# Mutating an antibody against a Corynebacterium tail assembly chaperone

The target is a tail assembly chaperone from Corynebacterium: MSAKVFTWTINNGPKAGKTITLPADPVNKLGVGFHRRHRKDSPEEQMWAQVEALADDKNLDLIDTLWPDEFSEFMEAWQGGSMGESNESSES

The starting antibody Fv, numbered sequentially along each chain: VH: QVQLKESGPGLVAPSQSLSITCTVSGFSKGLPIIHWVRQPPGKGLEWLGVIMFNYLTFYNSALMSRLSINRDNSKSQVFLKLNSLQTDDTAIYYCARGKFFLAFAIAYWGQGTLVTVSA VL: DIQMTQSPASLSASVGETVTITCRASENIKKYLAWYQHKQGKSPQLLVYNSNTLSEGVPSRFSGSGSGTQFSLKINSLQPEDFGSYYCQHSYSYSWTFGGGTKLEIK

In silico complex, binder last:
């Protein structure tokens, strides 16, 4: 897989202005074994498992400082990508 | 502030298709998780389906053969389509946003749009 | 799909009373349970998520409890504005089903 990166500049809290860097496209970055191991987890547990699998300690520390509303926006941006009306928009 | 607004046809004939548009505003980044929920007259809330921020869709198993959910992010819109309408598809239809930090509970609801399926 | 069984289907109570509504899941859903209030002519409103966490702005007379398969919503000291319908919903799987609802009528 290509090594595309996702970045998020923190808006609020003690680390405002710092940048979180994670692999882009987390579902495709993780192998089938990861998805199989987590297949019975709740949607929330699956998402936390992905954060913990793909973020190094430095980025986890930054993520831990996010305000709840900002975390939700960060997660939506990271998990959704930035493709807009790309090929994925017709899938659903 | 997050706002959702449904726009639907009002009255539709049986055997036709229903299309409802959810316009979502108040987001600066990301792709919100959007649920569709309906309430038939005199009955409870019925979950219809969801489009996730990774474009995957999941549907109520009882309706999945007739139901599709799509999004157009350039217009900040999510669409519900329900085929082969019956009179018992008459309901108030809601779009609503789930939030990850609330364990995916639905925090923001549209005002709802009444759709009547009648000959 | 996980089935959510809610009881009672309807309930009448006087202002000032305490009521409890229950919800049972067909399988273990841990704490992934939400409660909503739905008044006629309005949109549903989130009251509780994660089984026992009050949503912002919800009066403290509301409380949720339970885990696994058994859950309750308790309303202390009922107020006139509390009448309406109440629904539980799980978020344990990608099929976010609701309970059948409880209609609360104030005597």
């Amino acid at each position: 897989m290509s090594a595309k990166v996702f970045t998020w500049t923190i808006n609020n809290g003690p680390k405002a202005g710092k940048t979180i860097t994670l692999p882009a496209d987390p579902v495709n970055k993780l192998g089938v074994g990861f998805h199989r191991r987590h297949r019975k987890d709740s949607p929330e547990e699956q998402m936390w498992a992905q954060v913990e699998a793909l973020a190094d300690d430095k980025n986890l520390d930054l993520i831990d400082t996010l305000w709840p509303d900002e975390f939700s926006e960060f997660m939506e941006a990271w998990q959704g990508g930035s493709m807009g009306e790309s090929n994925e928009s017709s899938e659903s | 502030q997050v706002q959702l607004k449904e726009s639907g046809p009002g009255l539709v004939a049986p055997s036709q298709s229903l299309s409802i548009t959810c316009t979502v505003s108040g987001f600066s980044k990301g792709l919100p998780i959007i649920h569709w929920v309906r309430q038939p007259p005199g009955k409870g809330l019925e979950w219809l389906g969801v489009i996730m921020f990774n474009y995957l869709t999941f549907y109520n198993s009882a309706l999945m053969s007739r139901l599709s959910i799509n999004r157009d992010n350039s217009k900040s819109q999510v669409f519900l389509k329900l085929n082969s309408l019956q009179t018992d598809d008459t309901a108030i239809y809601y779009c609503a946003r789930g939030k990850f930090f609330l364990a995916f509970a639905i925090a923001y609801w549209g005002q709802g749009t009444l759709v009547t399926v009648s000959a | 799909d996980i089935q959510m069984t809610q009881s009672p289907a309807s309930l009448s109570a006087s202002v000032g009373e305490t009521v409890t509504i229950t919800c049972r899941a067909s399988e273990n859903i841990k704490k992934y349970l939400a409660w909503y209030q739905h008044k006629q002519g309005k949109s549903p409103q989130l009251l509780v998520y994660n089984s026992n966490t009050l949503s912002e702005g919800v009066p403290s007379r509301f409380s949720g409890s339970g885990s696994g398969t058994q859950f309750s919503l308790k309303i202390n000291s009922l107020q006139p504005e509390d009448f309406g319908s109440y629904y539980c919903q799980h978020s344990y799987s990608y099929s976010w089903t609701f309970g059948g609802g409880t209609k609360l009528e104030i005597k």

All structures and binding effects described here are computed predictions, not measurements.

## VH F100W, VL S91R and VL Y92T

As far as predicted binding goes, this combination is severely detrimental. In the starting design, VH Phe100 in CDR-H3 nestles among target Glu44, Met47, Trp48, Phe71 and Met75, while in CDR-L3, VL Tyr92 rests on target Ser42 and VL Ser91 grazes it. The variant cannot be placed reliably on the target. Tryptophan or arginine may be too bulky, but the mutations cannot be judged separately.

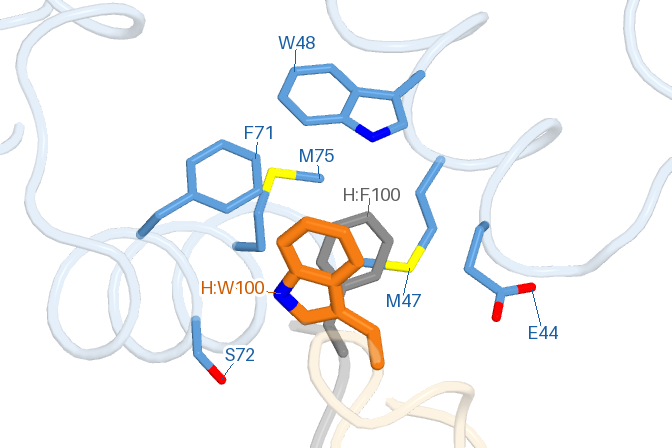
VH F100W near target Met47, Trp48, Phe71 and Met75, with the old side chain gray, the new one orange and target residues blue. These views use one predicted model apiece and draw its polar contacts as dashes; some don't hold up in repeat predictions, and the text doesn't count them.

## VH F53V and VL Y94W

In this variant, the modelled hold on the target is about unchanged. In CDR-H2, the smaller VH Val53 keeps target Glu76 and Gln79 and trades Met47 for Gly80. VL Trp94 still covers target Pro43 but loses the tyrosine's hydrogen bond to Gln46. VH Phe100 also shifts its contacts toward target Glu76 and Gln79. Gains and losses may cancel, and the starting sequence remains the working design.

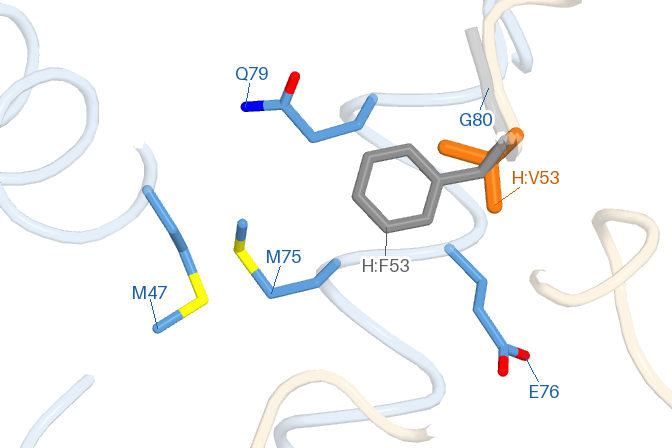
VH F53V beside target Met47, Glu76, Gln79 and Gly80.

## VH R97H and VH F104H

Given these CDR-H3 mutations, the antibody will likely bind the target worse. VH Arg97 normally forms a salt bridge with target Glu76, and VH Phe104 lies against target Pro43, Glu44 and Met47. No dependable complex emerges for the variant. Histidine is shorter than arginine, mostly uncharged, and more polar than phenylalanine, so either replacement could be responsible.

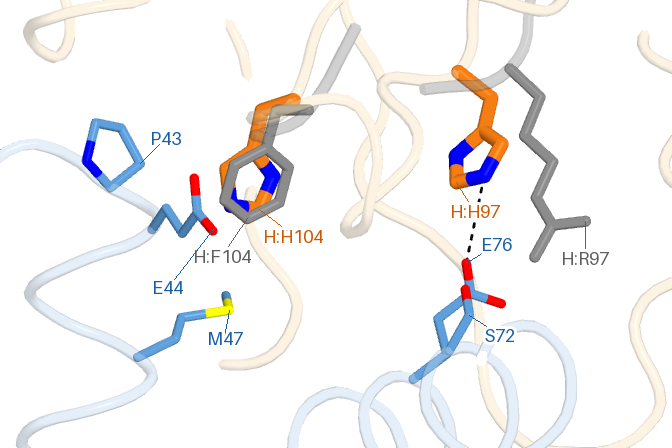
VH R97H and VH F104H with target Pro43, Glu44, Met47 and Glu76.

## VH F53L and VL Y92F

Put simply, this pair is predicted to leave the antibody sticking about as tightly as before. VH Leu53 retains target Glu76 and Gln79 and exchanges Met47 for Met75. VL Phe92 only brushes target Lys40 through Pro43, whereas tyrosine sat against Ser42. Neither the ring at VH 53 nor the hydroxyl at VL 92 seems essential. The working design stays the same.

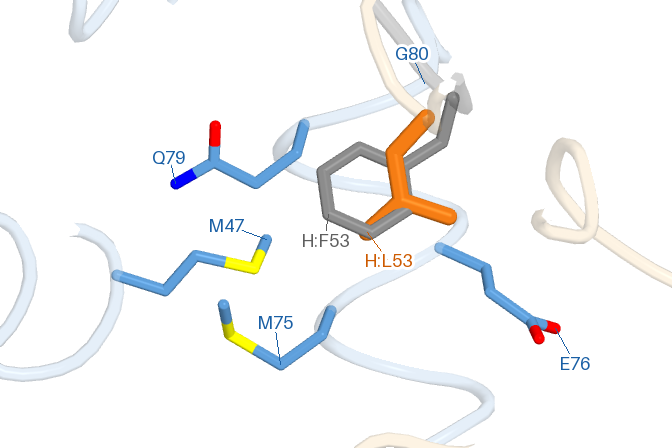
VH F53L among target Met47, Met75, Glu76 and Gln79.

## VH F53V, VH K99Y and VH F100Y

For predicted binding, this set is highly beneficial. VH Tyr99 replaces the lysine's salt bridge to target Asp69 with a hydrogen bond and leans on Asp69 and Ser72. VH Tyr100 keeps target Met47, Phe71 and Met75, leaves Glu44 and Trp48, and adds Ser72, Glu76 and Gln79. A ring with a polar tip plausibly suits this partly greasy, partly polar helical surface. VH Val53 again meets target Gly80.

The whole pose shifts, parting VH Leu31 from target Gly80 and breaking the hydrogen bond from VL Tyr32 to target Glu44. No single mutation can claim the gain, and all three enter the working design.

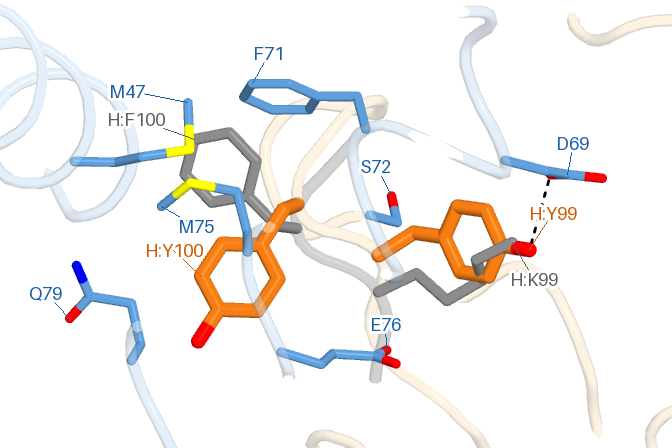
VH K99Y and VH F100Y against target Met47, Asp69, Phe71, Ser72, Met75, Glu76 and Gln79.

## VH G98S, VH Y99Q and VL Y92F

With these mutations, the computed hold on the target is stronger. VH Gln99 preserves the hydrogen bond to target Asp69 and the contact with Ser72, so an amide can apparently replace the ring. VH Ser98, like glycine, only skims target Glu76. VL Phe92 settles onto target Ser42, which tyrosine merely grazed in the shifted pose, while VH Tyr100 loses target Ser72. These small changes do not clearly explain the gain. All three mutations are carried forward.

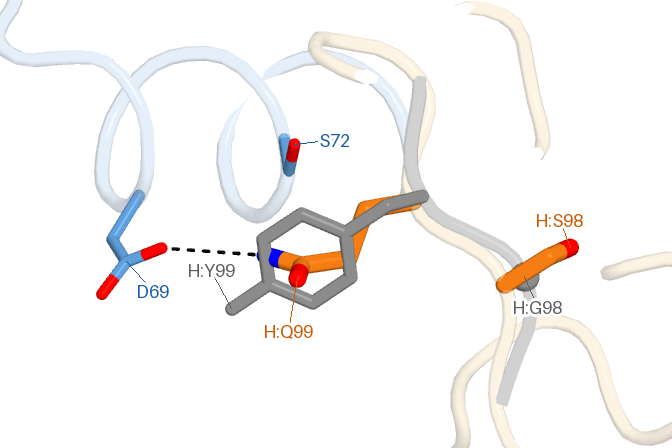
VH G98S and VH Y99Q near target Asp69 and Ser72.

## VL S91L and VL S95E

If the antibody receives this CDR-L3 pair, it will likely bind the target better. VL Leu91 makes only glancing contact with target Ser42 and Pro43, as serine did, and VL 95 has no consistent target partner before or after. The contacts offer no explanation, though an effect on loop shape is possible. Both mutations join the working design.

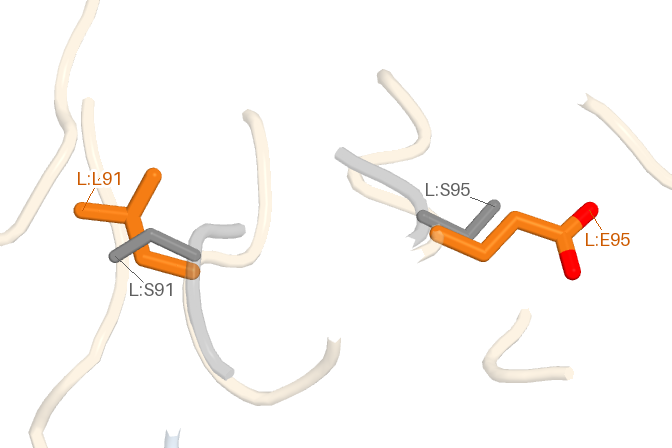
VL S91L and VL S95E, with no target residue close enough to draw.

## VH L56M, VH F101P and VL Y94W

Simply put, these mutations make the modelled antibody stick much less tightly. VH Phe101 lies against target Pro68 and Phe71, and its backbone hydrogen-bonds to Ser72. Proline keeps the nonpolar contacts but loses that bond, consistent with its lack of a backbone NH. VL Trp94 again drops the bond to target Gln46, and VH 56 has no steady contact either way. Since VL Y94W was tolerated in an earlier setting, proline is the stronger suspect.

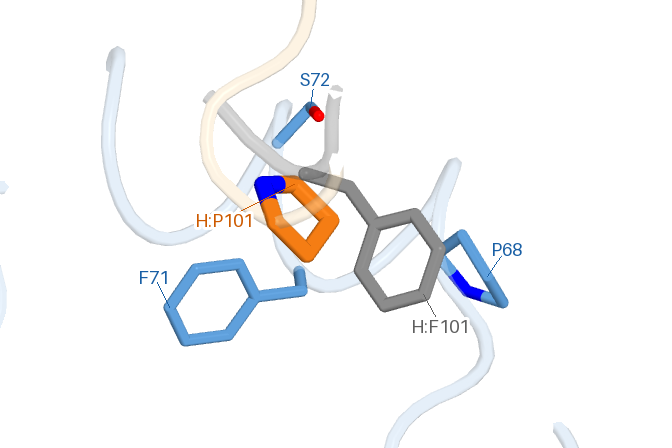
VH F101P beside target Pro68, Phe71 and Ser72.

## VH R97M, VH F101Q and VL F92V

Where predicted binding is concerned, this trio is very harmful. No trustworthy pose is found, so we can only reason from the old contacts. Methionine at VH 97 cannot form the salt bridge with target Glu76, glutamine at VH 101 offers a polar group to nonpolar target Pro68 and Phe71, and valine at VL 92 has less reach toward target Ser42.

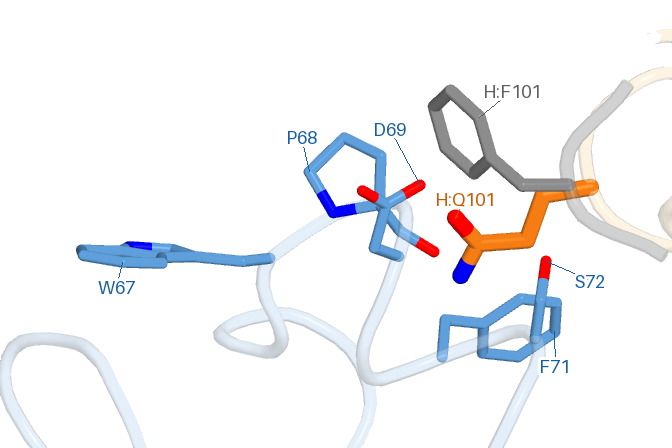
VH F101Q, laid onto the working design's pose, near target Pro68, Phe71 and Ser72.

## VH N54R, VL Y32G and VL Y94I

In this variant, the expected grip on the target is far weaker, and its placement is uncertain. VL Tyr32 in CDR-L1 normally spans target Ser42, Glu44 and Glu45 and hydrogen-bonds to Glu45; glycine removes that side chain altogether. Isoleucine at VL 94 cannot make the tyrosine's bond to target Gln46. VH Asn54 only grazes target Val27, Gln79 and Gly80, so the light-chain losses seem likelier causes, although arginine could add crowding.

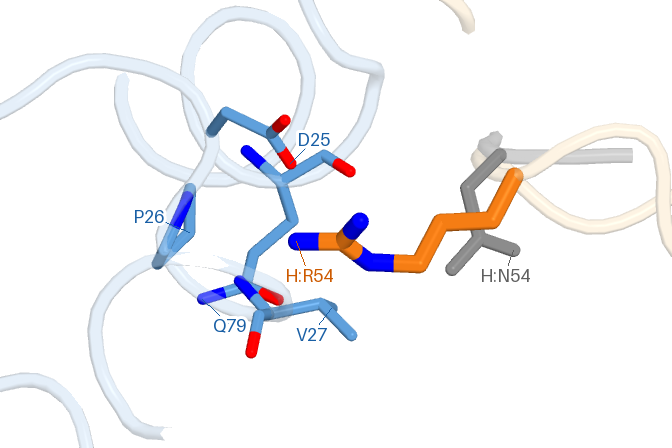
VH N54R near target Asp25, Pro26, Val27 and Gln79.

## VH Q99Y and VH F104V

Given this pair, the antibody will likely bind far worse. VH Val104 reaches target Pro43 but loses Glu44 and Met47, suggesting that it underfills the ring's space. VH Tyr99 touches target Ser72 without bonding to Asp69, although it made that bond in an earlier working design. Elsewhere, VH Tyr100 loses target Gln79 and VL Phe92 loses target Ser42, while VL Tyr94 moves against target Gln46.

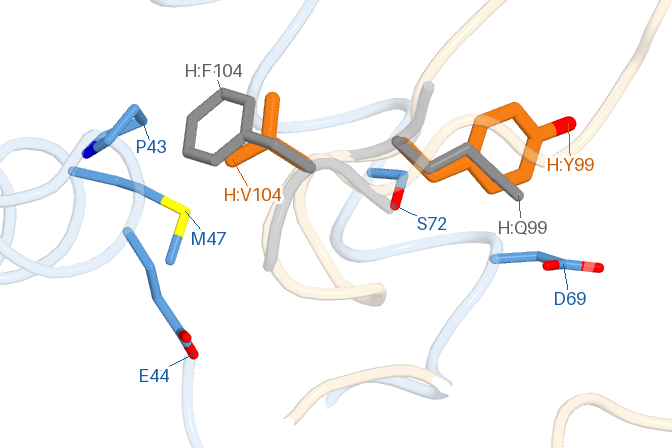
VH Q99Y and VH F104V with target Pro43, Glu44, Met47, Asp69 and Ser72.

## VH Q99Y, VH A103L and VL Y94W

In short, this set is predicted to make the antibody cling much less tightly. VH Tyr99 again misses target Asp69 and now scarcely reaches Ser72. VL Trp94 lies against target Pro43 and Gln46 without the hydrogen bond. VH Leu103 contacts target Glu44 as alanine did, so its added bulk finds no new partner. The lost hydrogen bonds may be the cost.

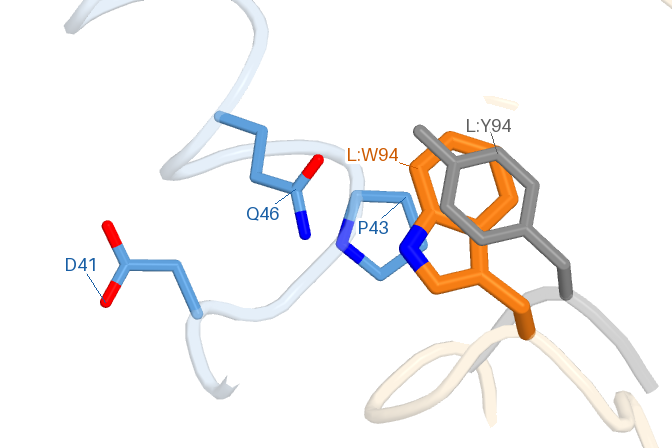
VL Y94W beside target Asp41, Pro43 and Gln46.

## VH G30S, VH F101P and VL Y94W

In terms of modelled binding, these mutations are strongly detrimental. CDR-H1 gains contacts, with VH Ser30 meeting target Glu76 and VH Lys29 meeting target Trp8. However, VH Pro101 loses the backbone bond to target Ser72 despite touching it, VL Trp94 loses the bond to target Gln46, and VH Gln99 lets go of target Asp69 and Ser72. Extra contact at the edge apparently cannot repay these losses.

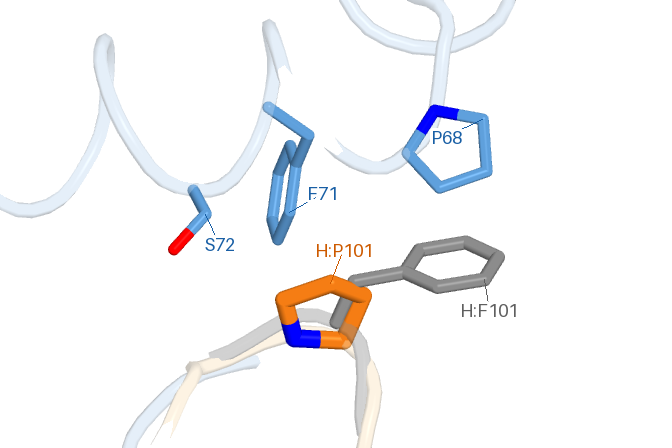
VH F101P against target Pro68, Phe71 and Ser72.

## VH K29I, VH F101E and VL Y32P

Here the predicted hold on the target is much weaker, with no credible bound arrangement. Glutamate at VH 101 would put a negative charge by nonpolar target Pro68 and Phe71, close to acidic Asp69. Proline at VL 32 removes the ring and hydroxyl that engage target Glu45. VH Lys29 only brushes the target loop at Ser86, Ser89 and Ser90, so its replacement probably matters less.

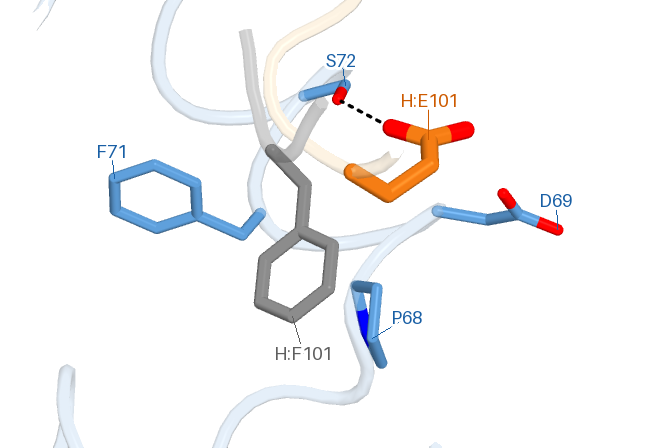
VH F101E near target Pro68, Asp69, Phe71 and Ser72.

## VH K29L, VH F104V and VL W96V

With this combination, the antibody will likely bind much worse, and the model cannot position it with confidence. VH Phe104 and VL Trp96 both press on target Pro43. Aromatic faces fit well against proline rings, so shrinking both to valine plausibly strips away that support. VH K29L changes only a marginal contact with the serine-rich target loop.

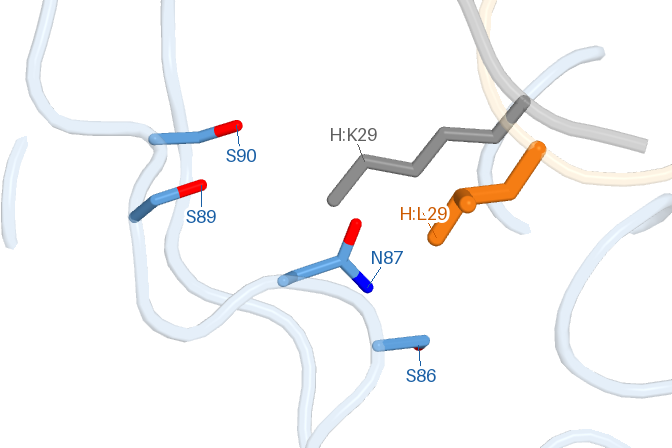
VH K29L, laid onto the working design's pose, near target Ser86, Asn87, Ser89 and Ser90.

## VH P32R, VH F104L and VL Y94I

Put plainly, these mutations are expected to loosen binding greatly. No reliable pose results. Leucine at VH 104 and isoleucine at VL 94 stay hydrophobic but remove rings from around target Pro43, along with the bond to Gln46. VH Pro32 lightly touches target Glu76; arginine might complement that charge, but could also reshape CDR-H1.

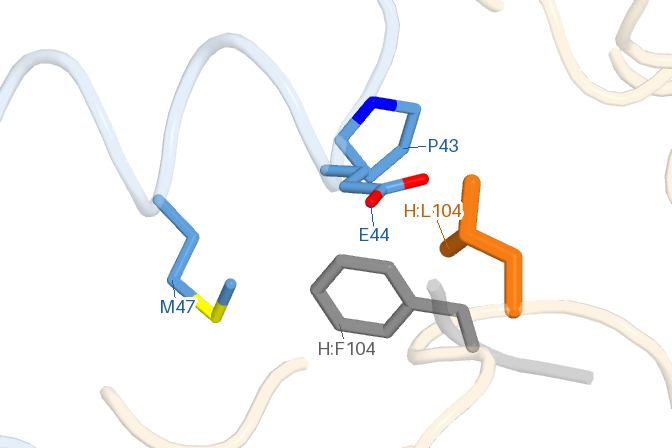
VH F104L beside target Pro43, Glu44 and Met47.

## The resulting design

The best design overall is the last working design: VH: QVQLKESGPGLVAPSQSLSITCTVSGFSKGLPIIHWVRQPPGKGLEWLGVIMVNYLTFYNSALMSRLSINRDNSKSQVFLKLNSLQTDDTAIYYCARSQYFLAFAIAYWGQGTLVTVSA VL: DIQMTQSPASLSASVGETVTITCRASENIKKYLAWYQHKQGKSPQLLVYNSNTLSEGVPSRFSGSGSGTQFSLKINSLQPEDFGSYYCQHLFSYEWTFGGGTKLEIK

It carries VH F53V, G98S, K99Q and F100Y, plus VL S91L, Y92F and S95E. It is predicted to bind far better than the start, with a confidently modelled interface.

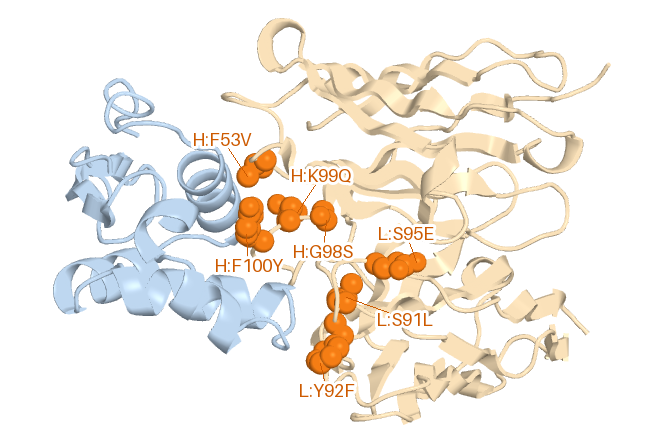
The final complex, with the target pale blue, the antibody pale orange and side chains that differ from the start shown as orange spheres.

## What this target wants from a binder

The predictions favor aromatic side chains against the target's helices: tyrosine at VH 100 over Met47, Phe71 and Met75, phenylalanine at VH 101 against Pro68 and Phe71, and VH Phe104, VL Tyr94 and VL Trp96 around Pro43.

They also favor polar partners: VH Arg97 for target Glu76, VH Gln99 for target Asp69, VL Lys30 and Tyr32 for target Glu45, VL Tyr94 for target Gln46, and the VH 101 backbone for target Ser72. VH 53 accepts smaller hydrophobic residues, and VL 92 accepts phenylalanine. VL Leu91 and Glu95 are favored together for reasons that remain unclear.

The predictions argue against proline or polar residues at VH 101, smaller residues at VH 104, and removing VH Arg97 or the rings at VL 32, 94 and 96. Because every variant combines mutations, these preferences are inferences from groups of changes.